The target was a bacterial TIGR03668 family PPOX class F420-dependent oxidoreductase.

Target sequence: MRRRAEEAHVARMATVHPRGWAHLVPIVFVLEGGVLYTSVDAKPKRTPELRRIRNIRSNPQVTVLLDHYDEAWEELWWVRLRGPARILEEGEERARAVALLREKYPQYRDMPPQGAVIAVDVEEWRGWAWRSLQ

Starting nanobody (VHH), numbered sequentially along the chain: QVQLQESGGGLVQPGGSLRLSCAASGSDISSYIMGWYRQAPGKQREQVATINGRGSTNYADSVKGRFTISRDNAKNTVYLQMNSLKPEDTAVYYCNAFLLSSSGTMSESWGQGTQVTVSS

Predicted complex (target, then binder):
Amino acid sequence: MRRRAEEAHVARMATVHPRGWAHLVPIVFVLEGGVLYTSVDAKPKRTPELRRIRNIRSNPQVTVLLDHYDEAWEELWWVRLRGPARILEEGEERARAVALLREKYPQYRDMPPQGAVIAVDVEEWRGWAWRSLQ
Amino acid sequence: QVQLQESGGGLVQPGGSLRLSCAASGSDISSYIMGWYRQAPGKQREQVATINGRGSTNYADSVKGRFTISRDNAKNTVYLQMNSLKPEDTAVYYCNAFLLSSSGTMSESWGQGTQVTVSS
Repeated sequence: MRRRAEEAHVARMATVHPRGWAHLVPIVFVLEGGVLYTSVDAKPKRTPELRRIRNIRSNPQVTVLLDHYDEAWEELWWVRLRGPARILEEGEERARAVALLREKYPQYRDMPPQGAVIAVDVEEWRGWAWRSLQ
Repeated sequence: QVQLQESGGGLVQPGGSLRLSCAASGSDISSYIMGWYRQAPGKQREQVATINGRGSTNYADSVKGRFTISRDNAKNTVYLQMNSLKPEDTAVYYCNAFLLSSSGTMSESWGQGTQVTVSS
């Protein structure tokens, strides 16, 4: 019952706009204990990242897609994760998530994420692979 | 590779209680999303309850308020406390362990199942 291993560096996160349409952006992320963590850029501007925080506060349900494309289509796969999101502005959990992000992404080692961390408590998942791993 | 063994099923009258146990071996389950699923004859397997490594839980609407999932990481075991049982809860109950690592590696394991029968 083993899926092939491949390190995923980018995922796509969907949040629900109050008007009902999906807000979808690329994210970098880490996973630990069934929780997905991603940082929000603290830049002082009206960005899609601020939209994510507003959306989550309105409706905490989040979907994240991880996928792999290859020209050899037998290597294609995706995983969809769903669950409620929490906004971590401080505290031990935020610090742990930042440490994990800095370990995975060298770009964060000298300039750690400054903004809030979004934590998604994964409650359900679904996967697909072209070459079924039956 | 984690192996799962359910226990605690049986025959119970409506309104009764049962506690299912899922003992895991082969790997530490503390980082896994653990779950209970059930399948009644002629029906599709459905999610009953899940619990992640932080203890966050989710329940199917049909069991909310009656069932409680819990985990004891020191014993590598997950439980399902089932109260106020109804005939509709009759099914084979399966334990599930799911891990998605930061590298994207997925691992999923199922137990063999334990029968729960609610009948007068």

Every structure and binding outcome described here was predicted by computation, not measured.

## Step 1: S56R

The S56R variant was compared with the starting nanobody, and its predicted binding was better. In the binder's CDR2, Ser56 had only grazed the target's Asp121. The longer, positively charged arginine packed against that aspartate and formed a salt bridge with it. It also lay against the target's Arg86, bringing like charges close together, but the new pairing apparently outweighed any repulsion. S56R became part of the parent sequence, the design on which further mutations were made.

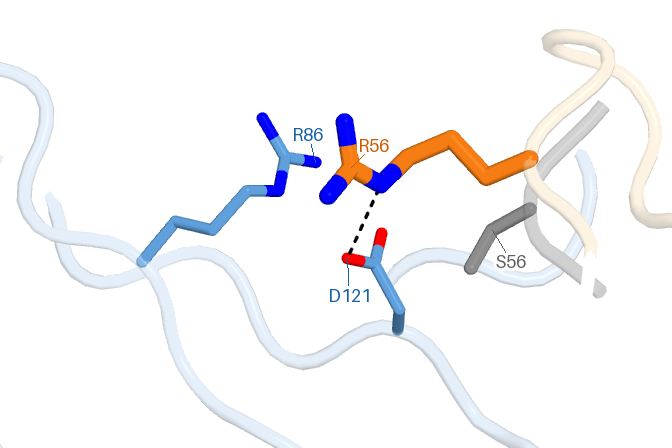
S56R beside the target's Arg86 and Asp121, with the old side chain in gray, the new one in orange and target residues in blue. Dashes in these pictures mark polar contacts in a single prediction; the text counts only contacts that most of the models share.

## Step 2: I33M

For the binder carrying I33M, modelled association with the target was less favorable than for the parent sequence. Ile33, in CDR1, rested against the target's Gly34, Val122 and Trp125, and methionine reached the same residues. Elsewhere, the binder's Thr50 picked up contacts with the target's Glu123 and Trp125, and Arg56 gained a salt bridge to Glu123. The binder's Arg54 and Arg56 stopped packing against the target's Glu93 and Arg86, respectively.

These mixed changes did not clearly explain the loss, though a stiffer, branched side chain may suit the spot better. Ile33 stayed.

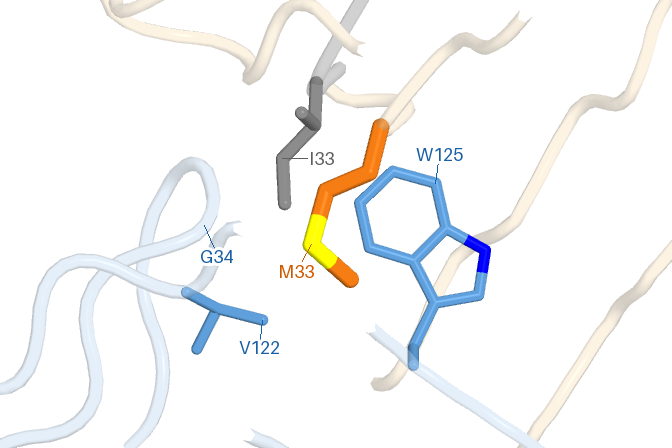
I33M with the target's Gly34, Val122 and Trp125.

## Step 3: N52M

N52M on the binder sent predicted binding sharply down. Asn52, in CDR2, made only light contact with the target's Gly33, Gly34, Val35 and Asp121. With methionine there, the nanobody could not be placed reliably on the target, leaving no new contacts to interpret. Perhaps the small, polar asparagine fitted a tight space or helped shape its own loop. The mutation was dropped.

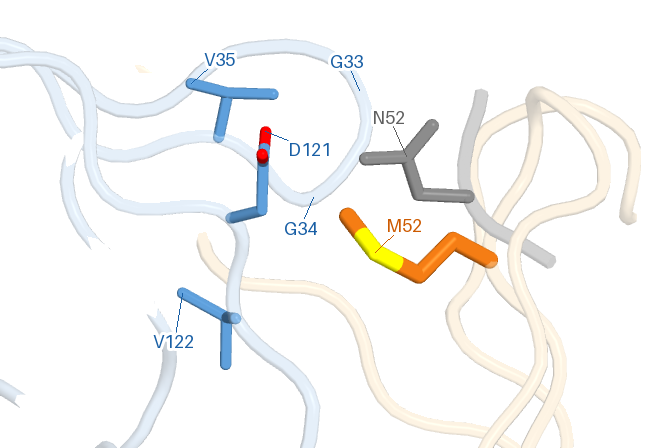
N52M near the target's Gly33, Gly34, Val35 and Asp121.

## Step 4: T50W/F98M

Under T50W/F98M, computed binding to the target was far worse. Thr50 in CDR2 had no consistent contact with the target, while Phe98 in CDR3 leaned on the target's Trp125. The variant gave no trustworthy arrangement of the complex. A bulky tryptophan may have crowded the interface, but its effect could not be separated from that of replacing the phenylalanine. Neither mutation was kept.

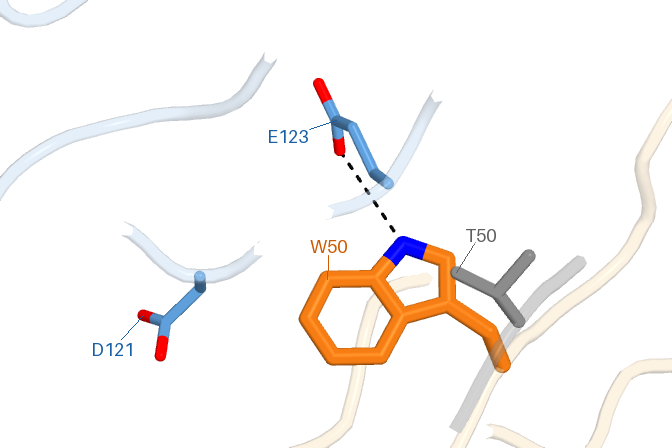
T50W near the target's Asp121 and Glu123.

## Step 5: N52W/G53A

N52W/G53A was expected to weaken binding severely. Next to the lightly engaged Asn52, the binder's Gly53 formed a backbone-to-backbone hydrogen bond with the target's Gly33. After both CDR2 residues were enlarged, the binding position became uncertain. Such a bond requires the main chains to approach closely, so added bulk plausibly got in the way, although either mutation could have been responsible. The parent sequence was unchanged.

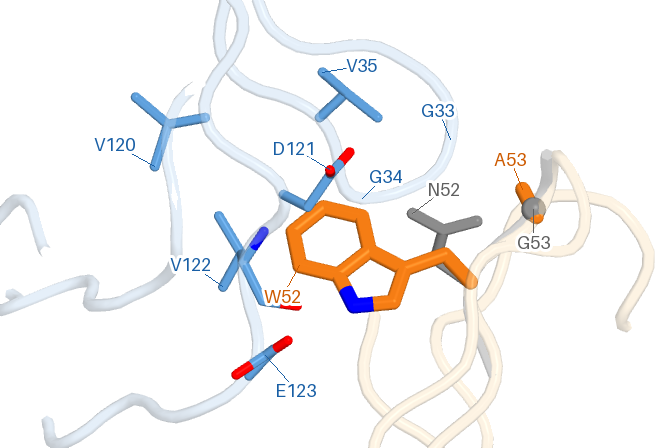
N52W/G53A laid onto the earlier design's pose, near the target's Gly33 to Val35 and Val120 to Glu123.

## Step 6: S31N/S107E

Set against the parent sequence, the S31N/S107E variant was predicted to bind better. In CDR1, Ser31 had just brushed the target's Gly33 and Gly34. Asparagine, whose amide reaches farther than a serine hydroxyl, packed against Gly33 and hydrogen-bonded to its backbone. In CDR3, Ser107 had faint contact with the target's Met1, and Glu107 found no lasting partner.

The contacts suggested Asn31 as the source of the gain, but neither mutation was tried alone. Both were carried forward.

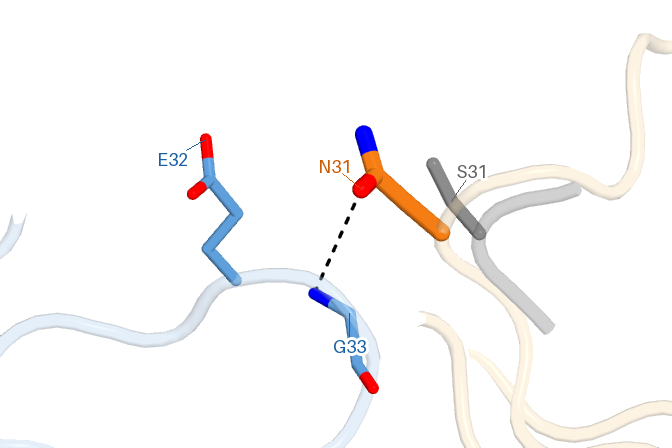
S31N beside the target's Glu32 and Gly33.

## Step 7: R54T/N58A

With R54T/N58A in CDR2, association was strongly disfavored in the prediction. The binder's Arg54 had packed against the target's Val35 and Glu93 and formed a salt bridge with Glu93, despite sitting near the target's Arg86. Short, neutral threonine only skimmed the target's Gly33 and Val35. At binder position 58, alanine packed against the target's Glu123, as asparagine had. Losing arginine's reach and charge therefore seemed the likelier cause, though it was not isolated. The pair was discarded.

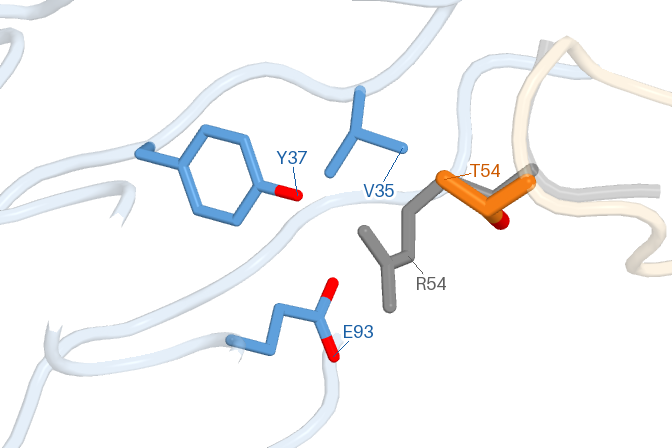
R54T with the target's Val35, Tyr37 and Glu93.

## Step 8: G53S

G53S took modelled binding far below that of the parent sequence. Serine still hydrogen-bonded to the backbone of the target's Gly33 and also packed against it, but the main-chain pairing made by the binder's Gly53 was no longer seen. Next door, Arg54 lost its packing against the target's Val35 and Glu93. The binder's Gln47 also lost a hydrogen bond to the target's Glu123 backbone, while Met106 gained contact with the target's Ala5.

Even a small side chain appeared to disturb how CDR2 sat, so glycine was retained.

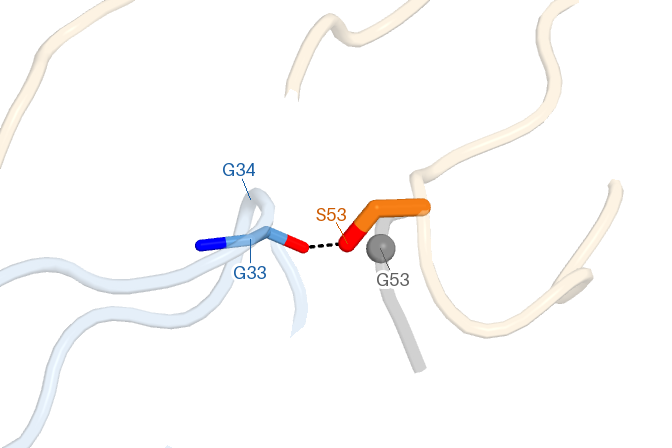
G53S against the target's Gly33 and Gly34.

## Step 9: S102M

Under S102M, predicted binding was worse. Ser102, in CDR3, lay at the edge of contact with the target's Ala8, Leu31 and Lys104. Methionine remained just as loosely engaged with Leu31 and Lys104 and no longer reached Ala8. A long hydrophobic side chain generally helps when it is buried, and this one seemed to find no pocket. Ser102 was kept.

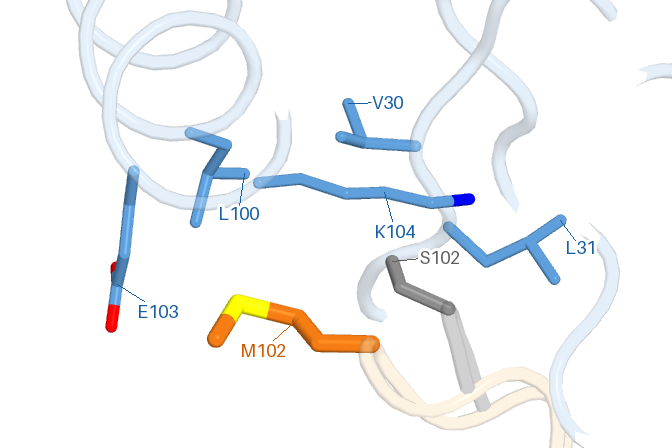
S102M near the target's Val30, Leu31, Glu103 and Lys104.

## Step 10: F98V

F98V was expected to improve binding. Valine preserved this CDR3 position's packing against the target's Trp125, and other residues in the loop gained contacts. The binder's Leu100 now packed against the target's Val122 and Trp125, and its Ser102 formed a main-chain hydrogen bond with the backbone of the target's Ala8. In exchange, the binder's Asn31 and Ile33 lost packing against the target's Gly33 and Val122, respectively, and Gln47 lost its hydrogen bond to the target's Glu123.

Removing the large ring probably let CDR3 settle closer to the target. F98V joined the parent sequence.

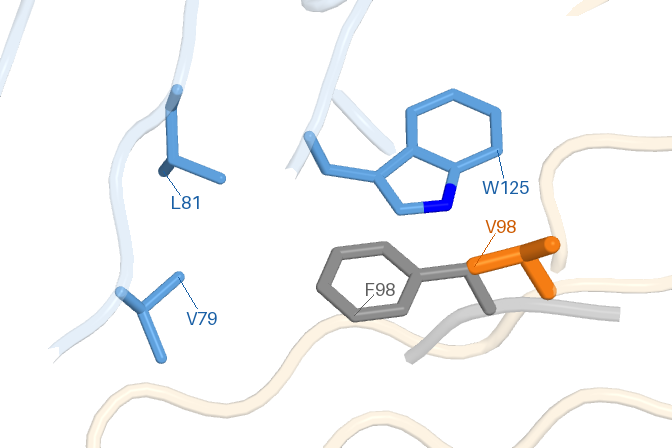
F98V with the target's Val79, Leu81 and Trp125.

## Step 11: S102L

The S102L variant was weighed against the new parent sequence, and its computed binding was worse. The binder's Ser102 now packed against the target's Phe29 as well as pairing with the Ala8 backbone. Leucine contacted Phe29 and added the target's Leu31, but the hydrogen bond disappeared, as did the packing of the binder's Met106 against the target's Gly127. Extra hydrophobic contact apparently could not make up for a poorer backbone fit. Serine stayed.

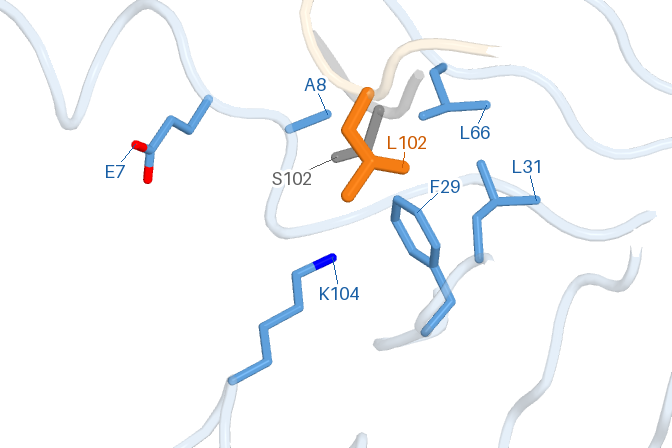
S102L among the target's Ala8, Phe29, Leu31 and Lys104.

## Step 12: R54S/S101D

For the binder carrying R54S/S101D, predicted association was much less favorable. By now, Arg54 in CDR2 formed salt bridges with the target's Glu92 and Glu93 and packed against Val35 and Glu93. Serine gave all of that up for glancing contact with the target's Gly33 and Val35. In CDR3, Asp101 stayed on the fringe of the target's Leu31 and Leu66, like Ser101 before it.

As in step 7, losing arginine was the obvious suspect, although a new charge beside leucines may also have been costly. Neither mutation was adopted.

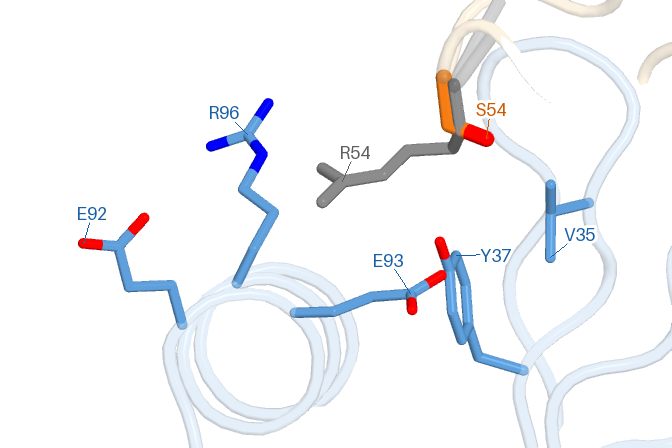
R54S with the target's Val35, Glu92, Glu93 and Arg96.

## Step 13: S101N

S101N on the binder left modelled binding about level with the parent sequence. Serine and asparagine alike made only marginal contact with the target's Leu31 and Leu66. The binder's Met106 lost its packing against the target's Gly127, with little apparent cost. This CDR3 position seemed to tolerate a swap between neutral polar residues, but with no clear gain, Ser101 remained.

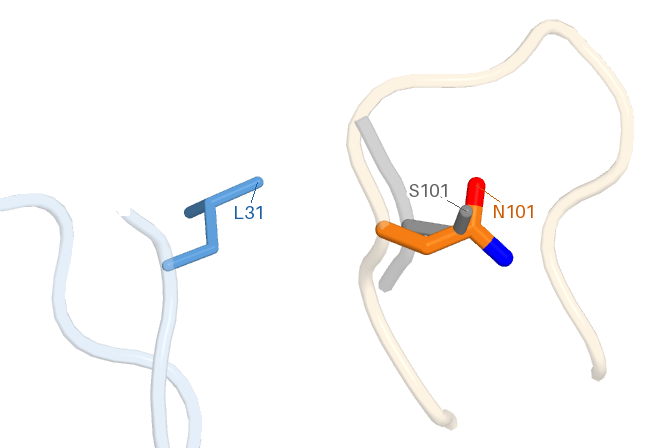
S101N beside the target's Leu31.

## Step 14: V98Y

Under V98Y, binding was predicted to be far worse. Tyrosine still lay against the target's Trp125, but the binder's Leu100 lost its own packing there. The binder's Ser102 lost both its backbone bond to the target's Ala8 and its packing against Phe29. A new contact between the binder's Met106 and the target's Val79 evidently did not compensate.

Restoring an aromatic ring undid several of the contacts gained in step 10, supporting the idea that bulk here held CDR3 away from the target. Val98 was retained.

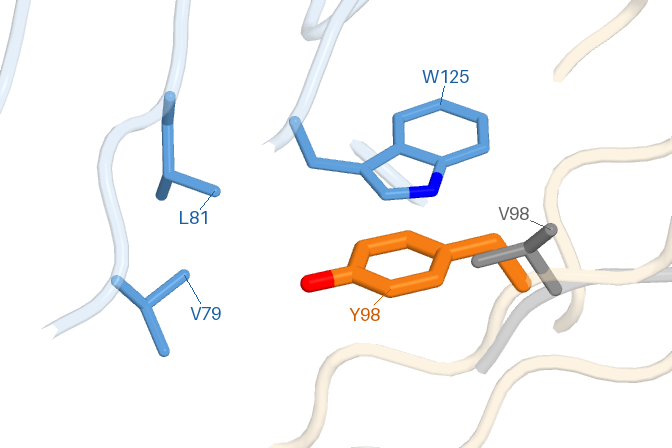
V98Y with the target's Val79, Leu81 and Trp125.

## Step 15: R56L/N58R

R56L/N58R was expected to weaken binding. The pair effectively moved a positive charge along CDR2. Leu56 still packed against the target's Asp121 but could not form a salt bridge, and it shed both the packing and the charge conflict with the target's Arg86. Arg58 kept asparagine's packing against the target's Glu123 and added a salt bridge to it. Meanwhile, the binder's Arg54 lost its bridge to the target's Glu92.

The new charge pair seemed worth less than the interactions surrendered, and both mutations were set aside.

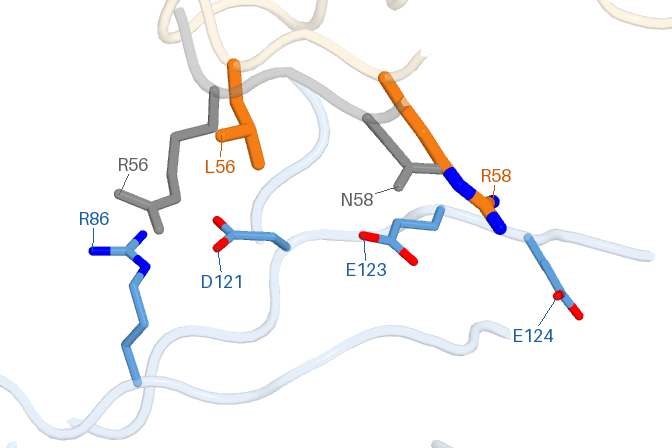
R56L/N58R with the target's Arg86, Asp121, Glu123 and Glu124.

## Step 16: G53E

Compared with the parent sequence, the G53E variant had far worse predicted binding. The binder's Gly53 had paired its backbone with that of the target's Gly33, whereas glutamate yielded no dependable model of the complex. Together with G53S, this suggested that the position needed glycine's small size or backbone freedom. Gly53 stayed.

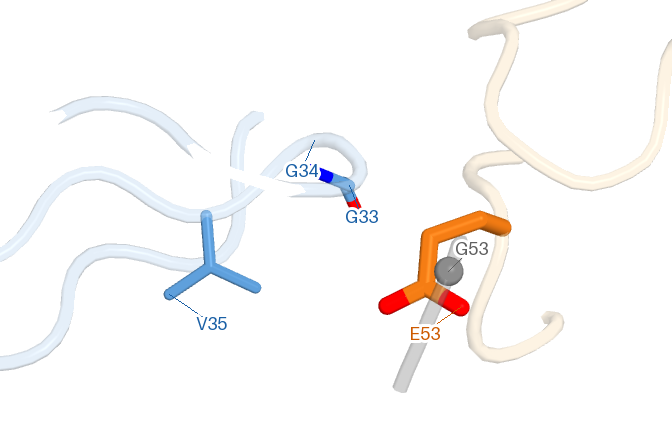
G53E near the target's Gly33, Gly34 and Val35.

## The resulting design

The best design carried S31N/S56R/F98V/S107E. It was predicted to bind far better than the starting nanobody, and its interface was modelled with confidence.

Final sequence: QVQLQESGGGLVQPGGSLRLSCAASGSDISNYIMGWYRQAPGKQREQVATINGRGRTNYADSVKGRFTISRDNAKNTVYLQMNSLKPEDTAVYYCNAVLLSSSGTMEESWGQGTQVTVSS

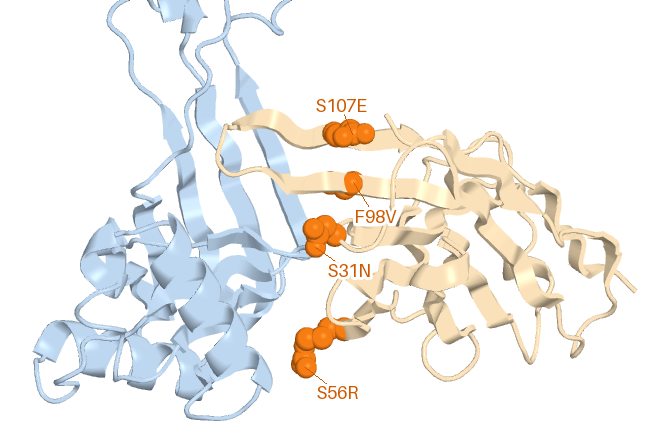
The whole final complex, with the target in pale blue, the binder in pale orange and side chains that differ from the start as orange spheres.

## What this target wants from a binder

In CDR2, the predictions favored long, positive side chains at particular positions: Arg54 reaching the target's Glu92 and Glu93, and Arg56 pairing with its Asp121. Every variant that removed either arginine fared worse, though each also carried another mutation. Alongside them, the binder's Asn58 rested against the target's Glu123, and Gly53 paired with the backbone of the target's Gly33.

Around the target's Trp125, the favored design gathered the nonpolar binder residues Ile33, Val98, Leu100 and Met106. Branched side chains did best where alternatives were tried, with isoleucine preferred to methionine at 33 and valine to either aromatic residue at 98. A small serine at binder position 102 completed the CDR3 contact, its backbone bonded to the target's Ala8.

The predictions mostly argued against added bulk on the binder: large residues at 52, any replacement tried for Gly53, aromatic rings at 98 and larger hydrophobic residues at 102. They favored a nanobody that reached the target's acidic residues with arginines and stayed compact where the two backbones met.